Client: The target is a bacterial phenylacetic acid degradation protein.

Target sequence: MTADELNEFLGAHFPDFEGPLAIVESVDDMIAELRLPYSSKHLRPGGTISGAALMTLADTAMYATLLAMIGPVAMAVTTSLNINFLRKPAAADVIAKTRLIKLGKRLAVGEVSLYSEGHPEMVAHATVTYSIPVN

Starting minibinder sequence: SVIKNVFKYFMAFYLVMKKILDKFDDLDAYTLTIERSEKELDKALKALKAQEKGDFKLKVSGDDFEETVTVTVQ

Folding the sequences together gives this model.
């Protein structure tokens, strides 16, 4: 699927989503870049982007990157997610850079690197495993 | 639709994780792991395919805690 197809697919089902809804910026083979637009809704009381927003972005980024490769397989489900919170995120857009490490028949493994826009240091890194349904 | 149920799961997951993670003042230098057993994975897939409500258990592990949490899809 293209970035535009992914955005239509994701956006068509979440018009009223109050959580973190990401935008697919680019897709190239097993690599995708997503953006979580800044919203004060995603802030912790201390003014940093919440860990839950980062985690959901990482999971969504993995999902979108997988669907880019295999099509609209809605039933692909997260089996495990390991996330390292490395630095406090700025109150800015968050960039998710996703790379699939393994795309198997029933299992996909990817990594997601998260950045505050305008800052070179990674704020979080995740390894995500998805189960792909059998026909 | 099945895709609508998948997004309901993402929403429920976000809200559960927000409750857990908002307890922490600082998350710089922290590791979190989320796992789903094979049994809970199979249960989740069947419920999502059938577009049914359900409670799905996740194991959430941090540096100093381990907790089973329930993600509810309505």

Consultant: Every structure and outcome here is a computed prediction, with no binding measurements behind it.

Client: Would Ile34Val in the binder be considered an affinity-maturing replacement?

Consultant: Yes, predicted affinity improves, and this variant becomes the incumbent, the design the next step builds on. Position 34, on the first strand, keeps its backbone hydrogen bond to target Leu81 but stops touching target Met55. A smaller side chain may fit better where the binder and target strands pair.

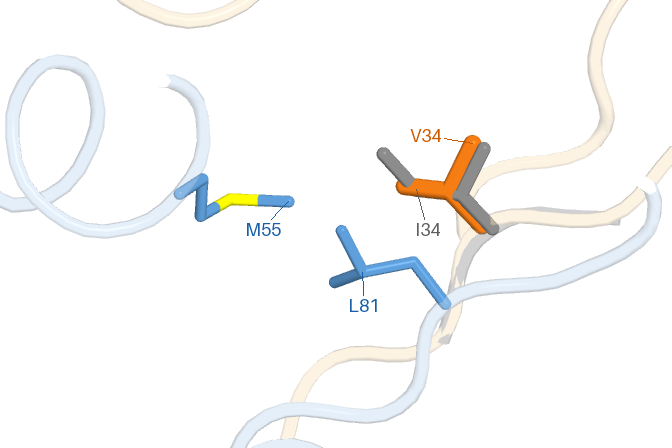
Ile34Val beside target Met55 and Leu81, with the old side chain gray, the new one orange and target residues blue. Only one of the repeated predictions is pictured each time, with dashes for its possible hydrogen bonds; some don't hold up in repeat predictions, and the text doesn't count them.

Client: What's Asp26Trp likely to do to binding?

Consultant: Likely nothing, by prediction, so the incumbent stays. The loop aspartate only grazes target Lys88, while tryptophan lies against target Thr48, Arg87, Lys88 and Pro89. Binder Asp28 loses its contacts there, perhaps cancelling the gain.

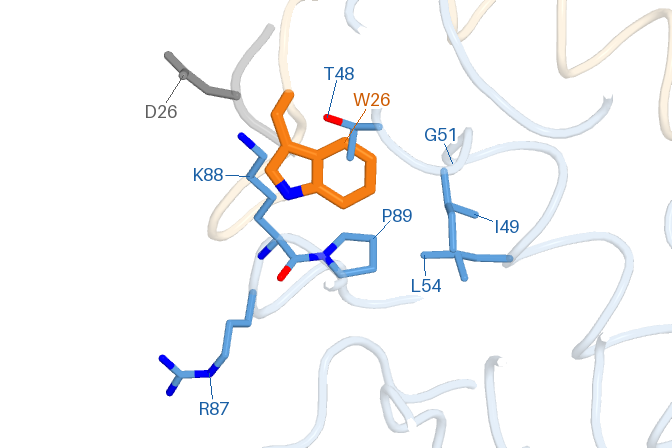
Asp26Trp with target Thr48, Arg87, Lys88 and Pro89.

Client: What verdict would you give Val34Leu?

Consultant: Unfavourable; predicted binding goes down, and valine stays. The backbone bond to target Leu81 survives, but neighbouring binder Glu35 loses touch with target Ser80. Valine outranks both leucine and isoleucine, suggesting limited room here.

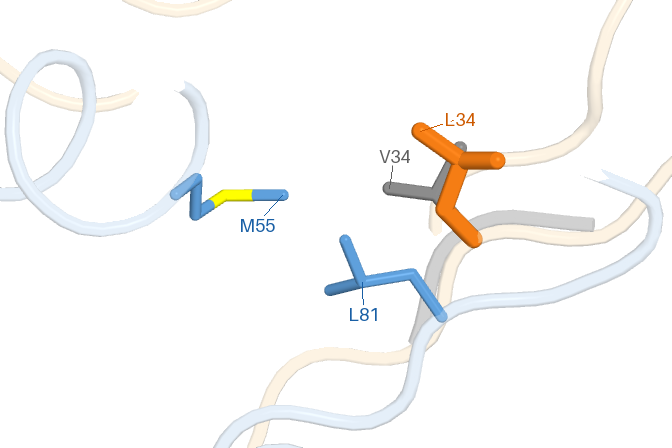
Val34Leu beside target Met55 and Leu81.

Client: Is Ala44Leu expected to enhance or reduce affinity?

Consultant: It is expected to enhance it, and joins the incumbent. Neither residue, on the second helix, makes lasting contact with the target. Elsewhere, binder Lys18 meets target Ala52 and binder Val34 meets target Met55, while other contacts lapse. Better packing within the binder is possible, but the contacts don't settle the cause.

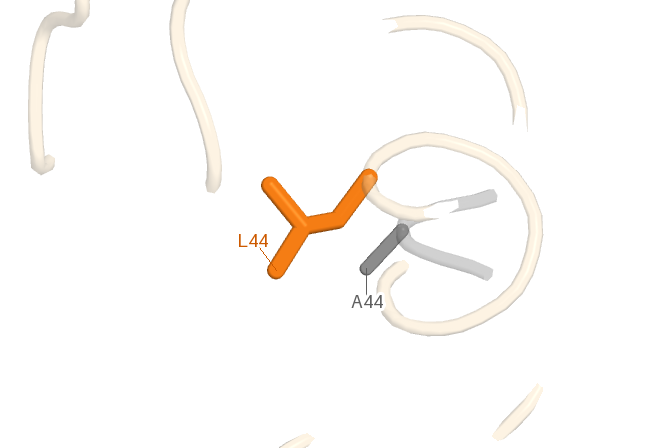
Ala44Leu, with no target residue near enough to draw.

Client: What does Phe10Tyr+Leu27Trp do to affinity?

Consultant: It leaves predicted affinity about level, so neither is kept. On the first helix, position 10 trades contact with target Phe14 and Tyr63 for hydrogen bonds to target Thr78. In the loop, tryptophan keeps target Phe85 and adds Gly51, Arg87, Lys88 and Pro89, but binder Asp26 loses its salt bridge to that lysine.

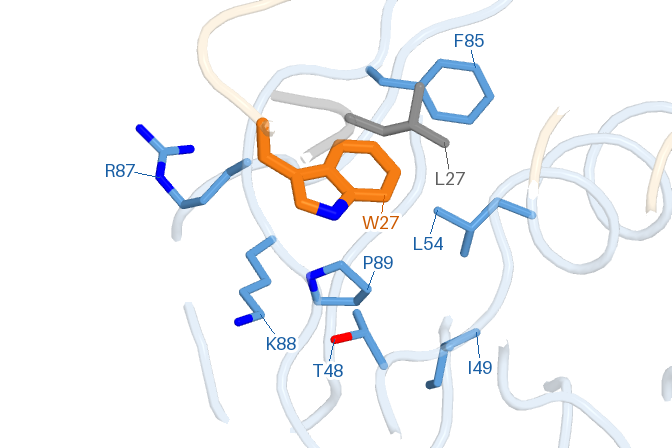
Leu27Trp with target Phe85, Arg87, Lys88 and Pro89.

Client: Would Phe10Lys+Ala29Phe mature affinity?

Consultant: Yes, modelled affinity rises, and both enter the incumbent. Like phenylalanine, Lys10 rests against target Phe14 and Tyr63, and it adds a hydrogen bond to target Tyr130, a role suited to a long carbon chain with a polar tip. On the strand, Phe29 touches target Leu86, where alanine makes a backbone bond to target Phe85. Neither replacement can be credited separately.

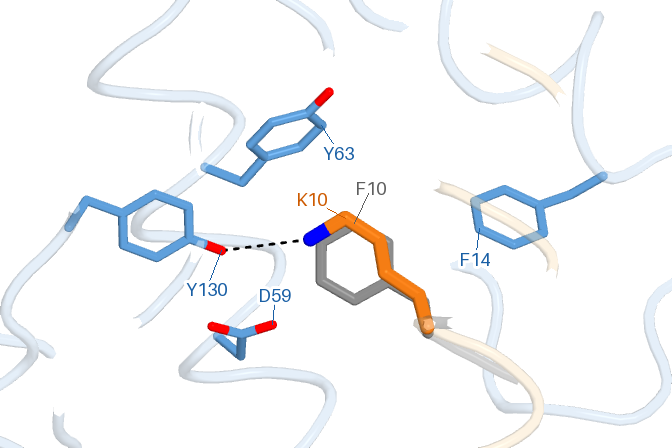
Phe10Lys among target Phe14, Asp59, Tyr63 and Tyr130.

Client: What's Phe13His likely to do?

Consultant: Likely nothing to predicted binding; the incumbent stands. This first-helix phenylalanine leans on target Met55, which histidine only brushes, so that contact seems dispensable.

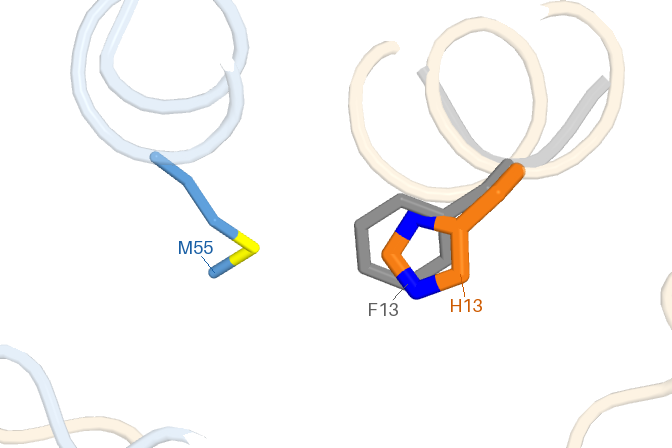
Phe13His beside target Met55.

Client: What is your verdict on Arg36Ile?

Consultant: Favourable; computed binding goes up, and Ile36 is carried forward. This strand position gives up a hydrogen bond to the backbone of target Thr78 but keeps its backbone pairing and packing with target Thr79. Binder Tyr14 also gains contact with target Phe17 and Met55. Isoleucine branches at its beta carbon, a shape that favours strands and may steady the pairing.

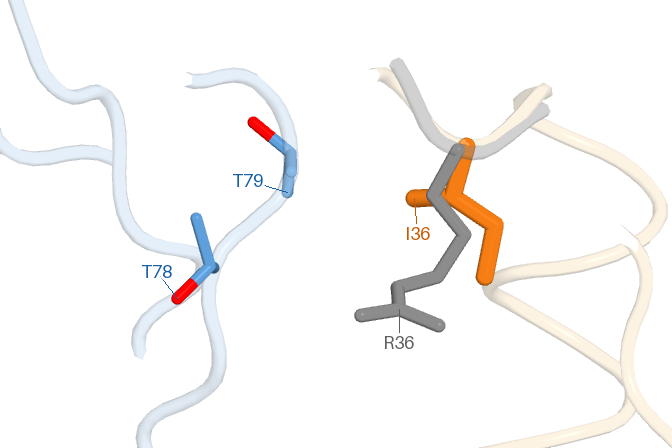
Arg36Ile beside target Thr78 and Thr79.

Client: Is Tyr14Leu expected to be enhancing or reducing?

Consultant: Expected to be neither, so tyrosine stays. From the first helix, it touches target Phe14, Phe17, Met55 and Thr56 and hydrogen-bonds to target Asp59. Leucine retains only Thr56. The contacts don't explain why that loss costs so little.

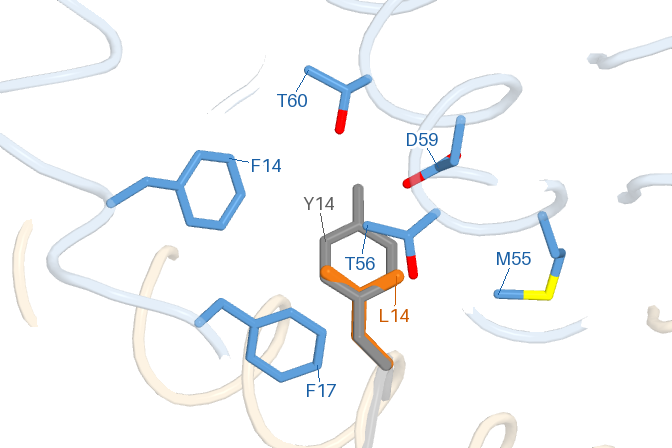
Tyr14Leu among target Phe14, Phe17, Met55, Thr56 and Asp59.

Client: What does Asp25Leu do to affinity?

Consultant: It leaves predicted affinity alone and is not kept. The loop aspartate forms a salt bridge with target Arg44, while leucine finds no stable partner. Such bridges often contribute little when water competes for the charges, which may apply here.

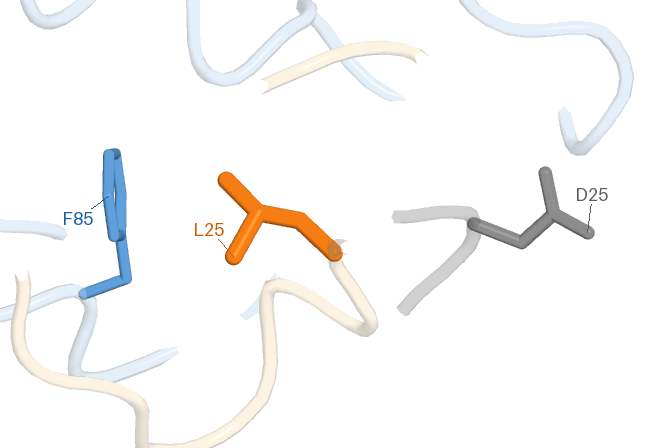
Asp25Leu near target Phe85, with the old binder overlaid on the new pose.

Client: Would Glu35Ala count as affinity-maturing?

Consultant: No, predicted affinity stays flat, and the incumbent remains. Both residues touch target Ser80 from the strand, so glutamate's charge and length appear unnecessary.

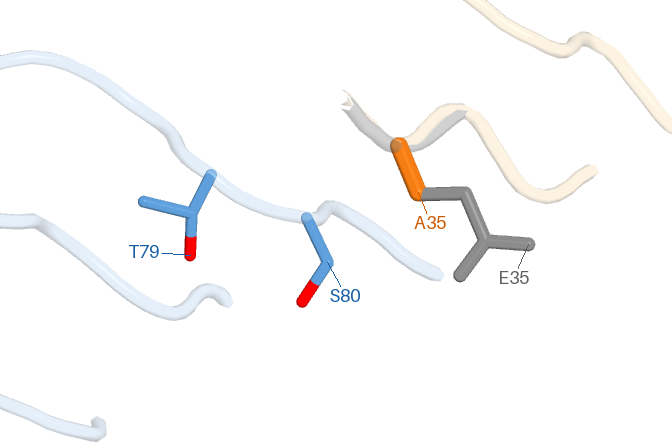
Glu35Ala beside target Thr79 and Ser80.

Client: What's Leu27Trp likely to do by itself?

Consultant: Likely diminish binding, the prediction says, so leucine stays. Tryptophan keeps target Phe85 and adds target Arg44 and Gly51, but binder Tyr14 shifts off target Phe14 and Met55. Loop bulk may disturb the helix in this incumbent, although the same replacement is tolerated alongside Phe10Tyr in the earlier one.

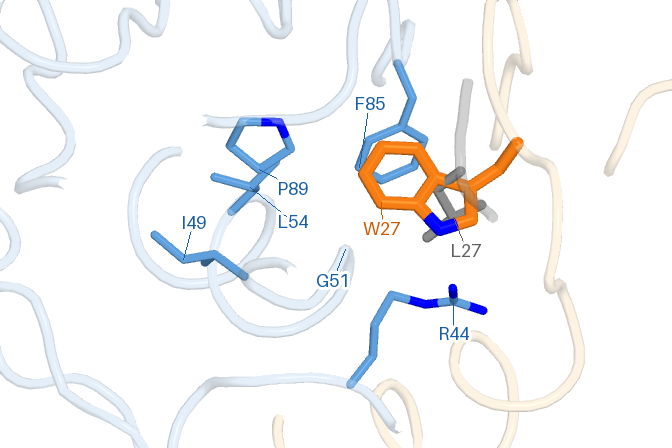
Leu27Trp with target Arg44, Gly51 and Phe85.

Client: And your verdict on Leu27Lys?

Consultant: Neutral; modelled binding is flat, and the incumbent holds. Lysine leaves target Phe85 and only skims target Arg44 and Lys88. Binder Asp28 gains a salt bridge to that Lys88 while binder Asp22 loses one to Arg44, possibly an even trade.

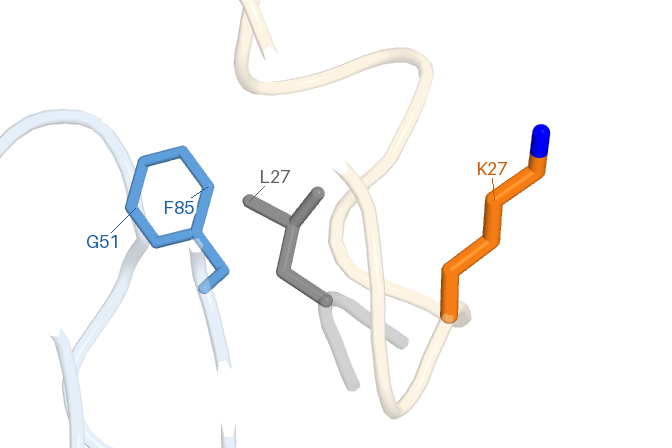
Leu27Lys near target Gly51 and Phe85.

Client: Should Phe7Met enhance or reduce affinity?

Consultant: It is expected to do neither, so phenylalanine remains. On the first helix, methionine nestles against the same target residues: Phe9, His13, Phe14 and Tyr63. This aromatic patch seems to accept a sizeable hydrophobic side chain without a ring.

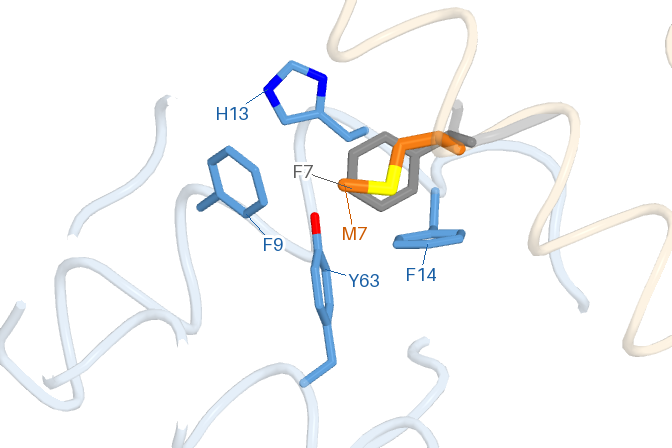
Phe7Met among target Phe9, His13, Phe14 and Tyr63.

Client: What does Glu35Ser+Ile36Leu do to affinity?

Consultant: It reduces predicted affinity, and neither is kept. Serine loosens the contact with target Ser80, while leucine preserves the backbone bond and packing with target Thr79. Binder Tyr14 again leaves target Phe14 and Met55. Since alanine is tolerated at 35, lost beta branching at 36 is a plausible cause, but this step doesn't isolate it.

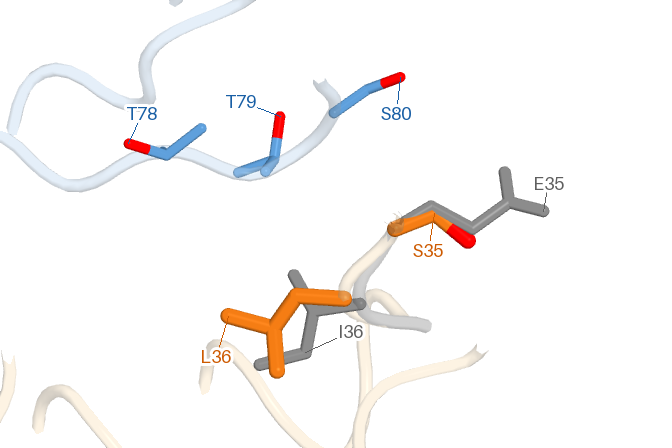
Glu35Ser+Ile36Leu along target Thr78, Thr79 and Ser80.

Client: Would Met17Arg+Leu21Val be an affinity-maturing pair?

Consultant: No, it erodes predicted affinity sharply, and the incumbent stays. Both sit on the first helix. Arginine still touches target Met55, but brings a charge to that nonpolar side chain. Valine retains target Gly51 and Met55 yet loses leucine's reach to target Ala52 and Phe85. Either change, or both, could be responsible.

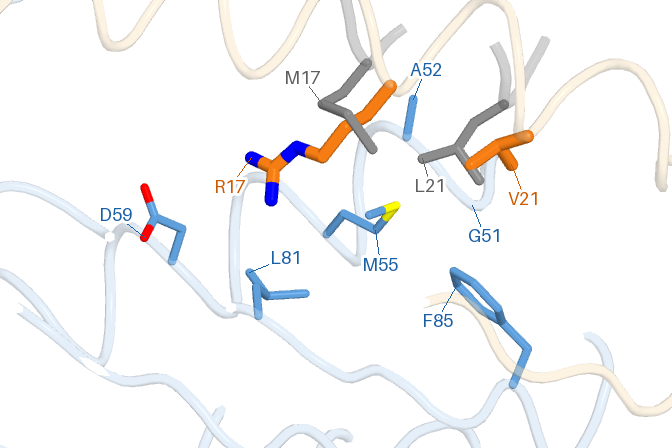
Met17Arg+Leu21Val with target Gly51, Ala52, Met55 and Phe85.

Client: What's Leu21Trp likely to do to binding?

Consultant: Likely diminish it, as modelled, so leucine is retained. Tryptophan reaches target Gly51, Ala52 and Phe85 but loses target Met55, as does binder Tyr14. The large ring probably fits this site less well.

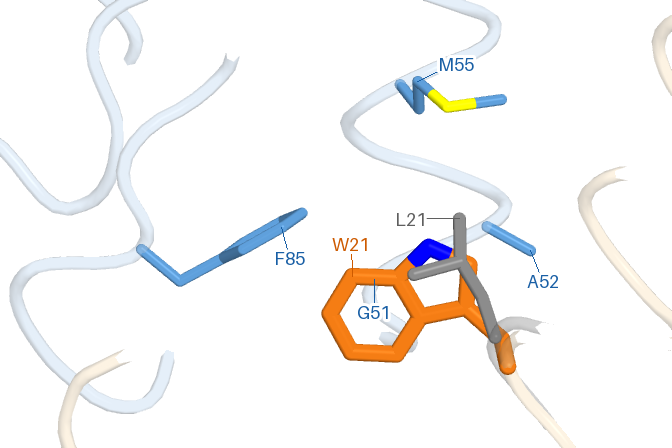
Leu21Trp among target Gly51, Ala52, Met55 and Phe85.

Client: What verdict does Met11Glu get?

Consultant: Neutral; predicted binding holds level, and methionine stays. It lies against target Pro15 and Phe17 from the first helix, whereas glutamate scarcely reaches Phe17. That packing appears to matter little.

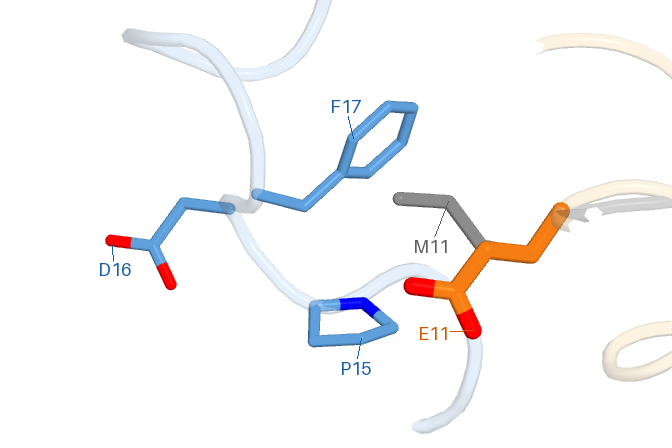
Met11Glu beside target Pro15, Asp16 and Phe17.

Client: Is Leu32Lys expected to be enhancing or reducing?

Consultant: Expected to be reducing, so it is dropped. The strand keeps its backbone bond to target Ile83 but loses its packing against that residue. A charged tip probably suits this hydrophobic neighbour poorly.

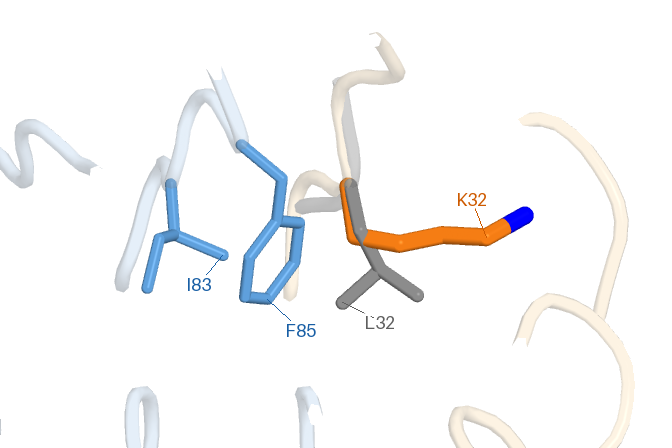
Leu32Lys beside target Ile83 and Phe85.

Client: Which design ranks highest overall?

Consultant: The incumbent carrying Phe10Lys+Ala29Phe+Ile34Val+Arg36Ile+Ala44Leu. Its predicted binding is far better than the starting design's, and its interface is modelled with confidence.

Final sequence: SVIKNVFKYKMAFYLVMKKILDKFDDLDFYTLTVEISEKELDKLLKALKAQEKGDFKLKVSGDDFEETVTVTVQ

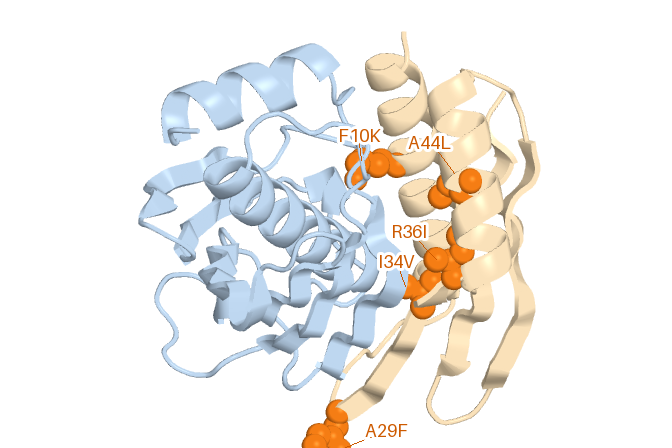
The whole final complex, with the target pale blue, the binder pale orange and side chains that differ from the start as orange spheres.

Client: So what does this target want from a binder?

Consultant: The predictions favour a binder strand, residues 29 to 36, paired with the target's backbone from Thr79 to Phe85. Along it they prefer hydrophobic Leu32, compact Val34 and beta-branched Ile36.

They also favour a helix beside that strand, placing Met17 and Leu21 around target Met55 and phenylalanine or methionine at 7 in the target's aromatic patch. Binder Lys10 and Phe29 are supported as a pair, and Leu44 seems to help indirectly. Binder positions 11, 13, 14, 25, 26 and 35 each tolerate the single replacement tried.

The predictions argue against lysine at 32, leucine at 34, tryptophan at 21 or by itself at 27, Glu35Ser+Ile36Leu, and above all Met17Arg+Leu21Val. Bulky loop residues touch more of the target without improving predicted binding, so a good fit along the strand and helix appears to matter more than added contact.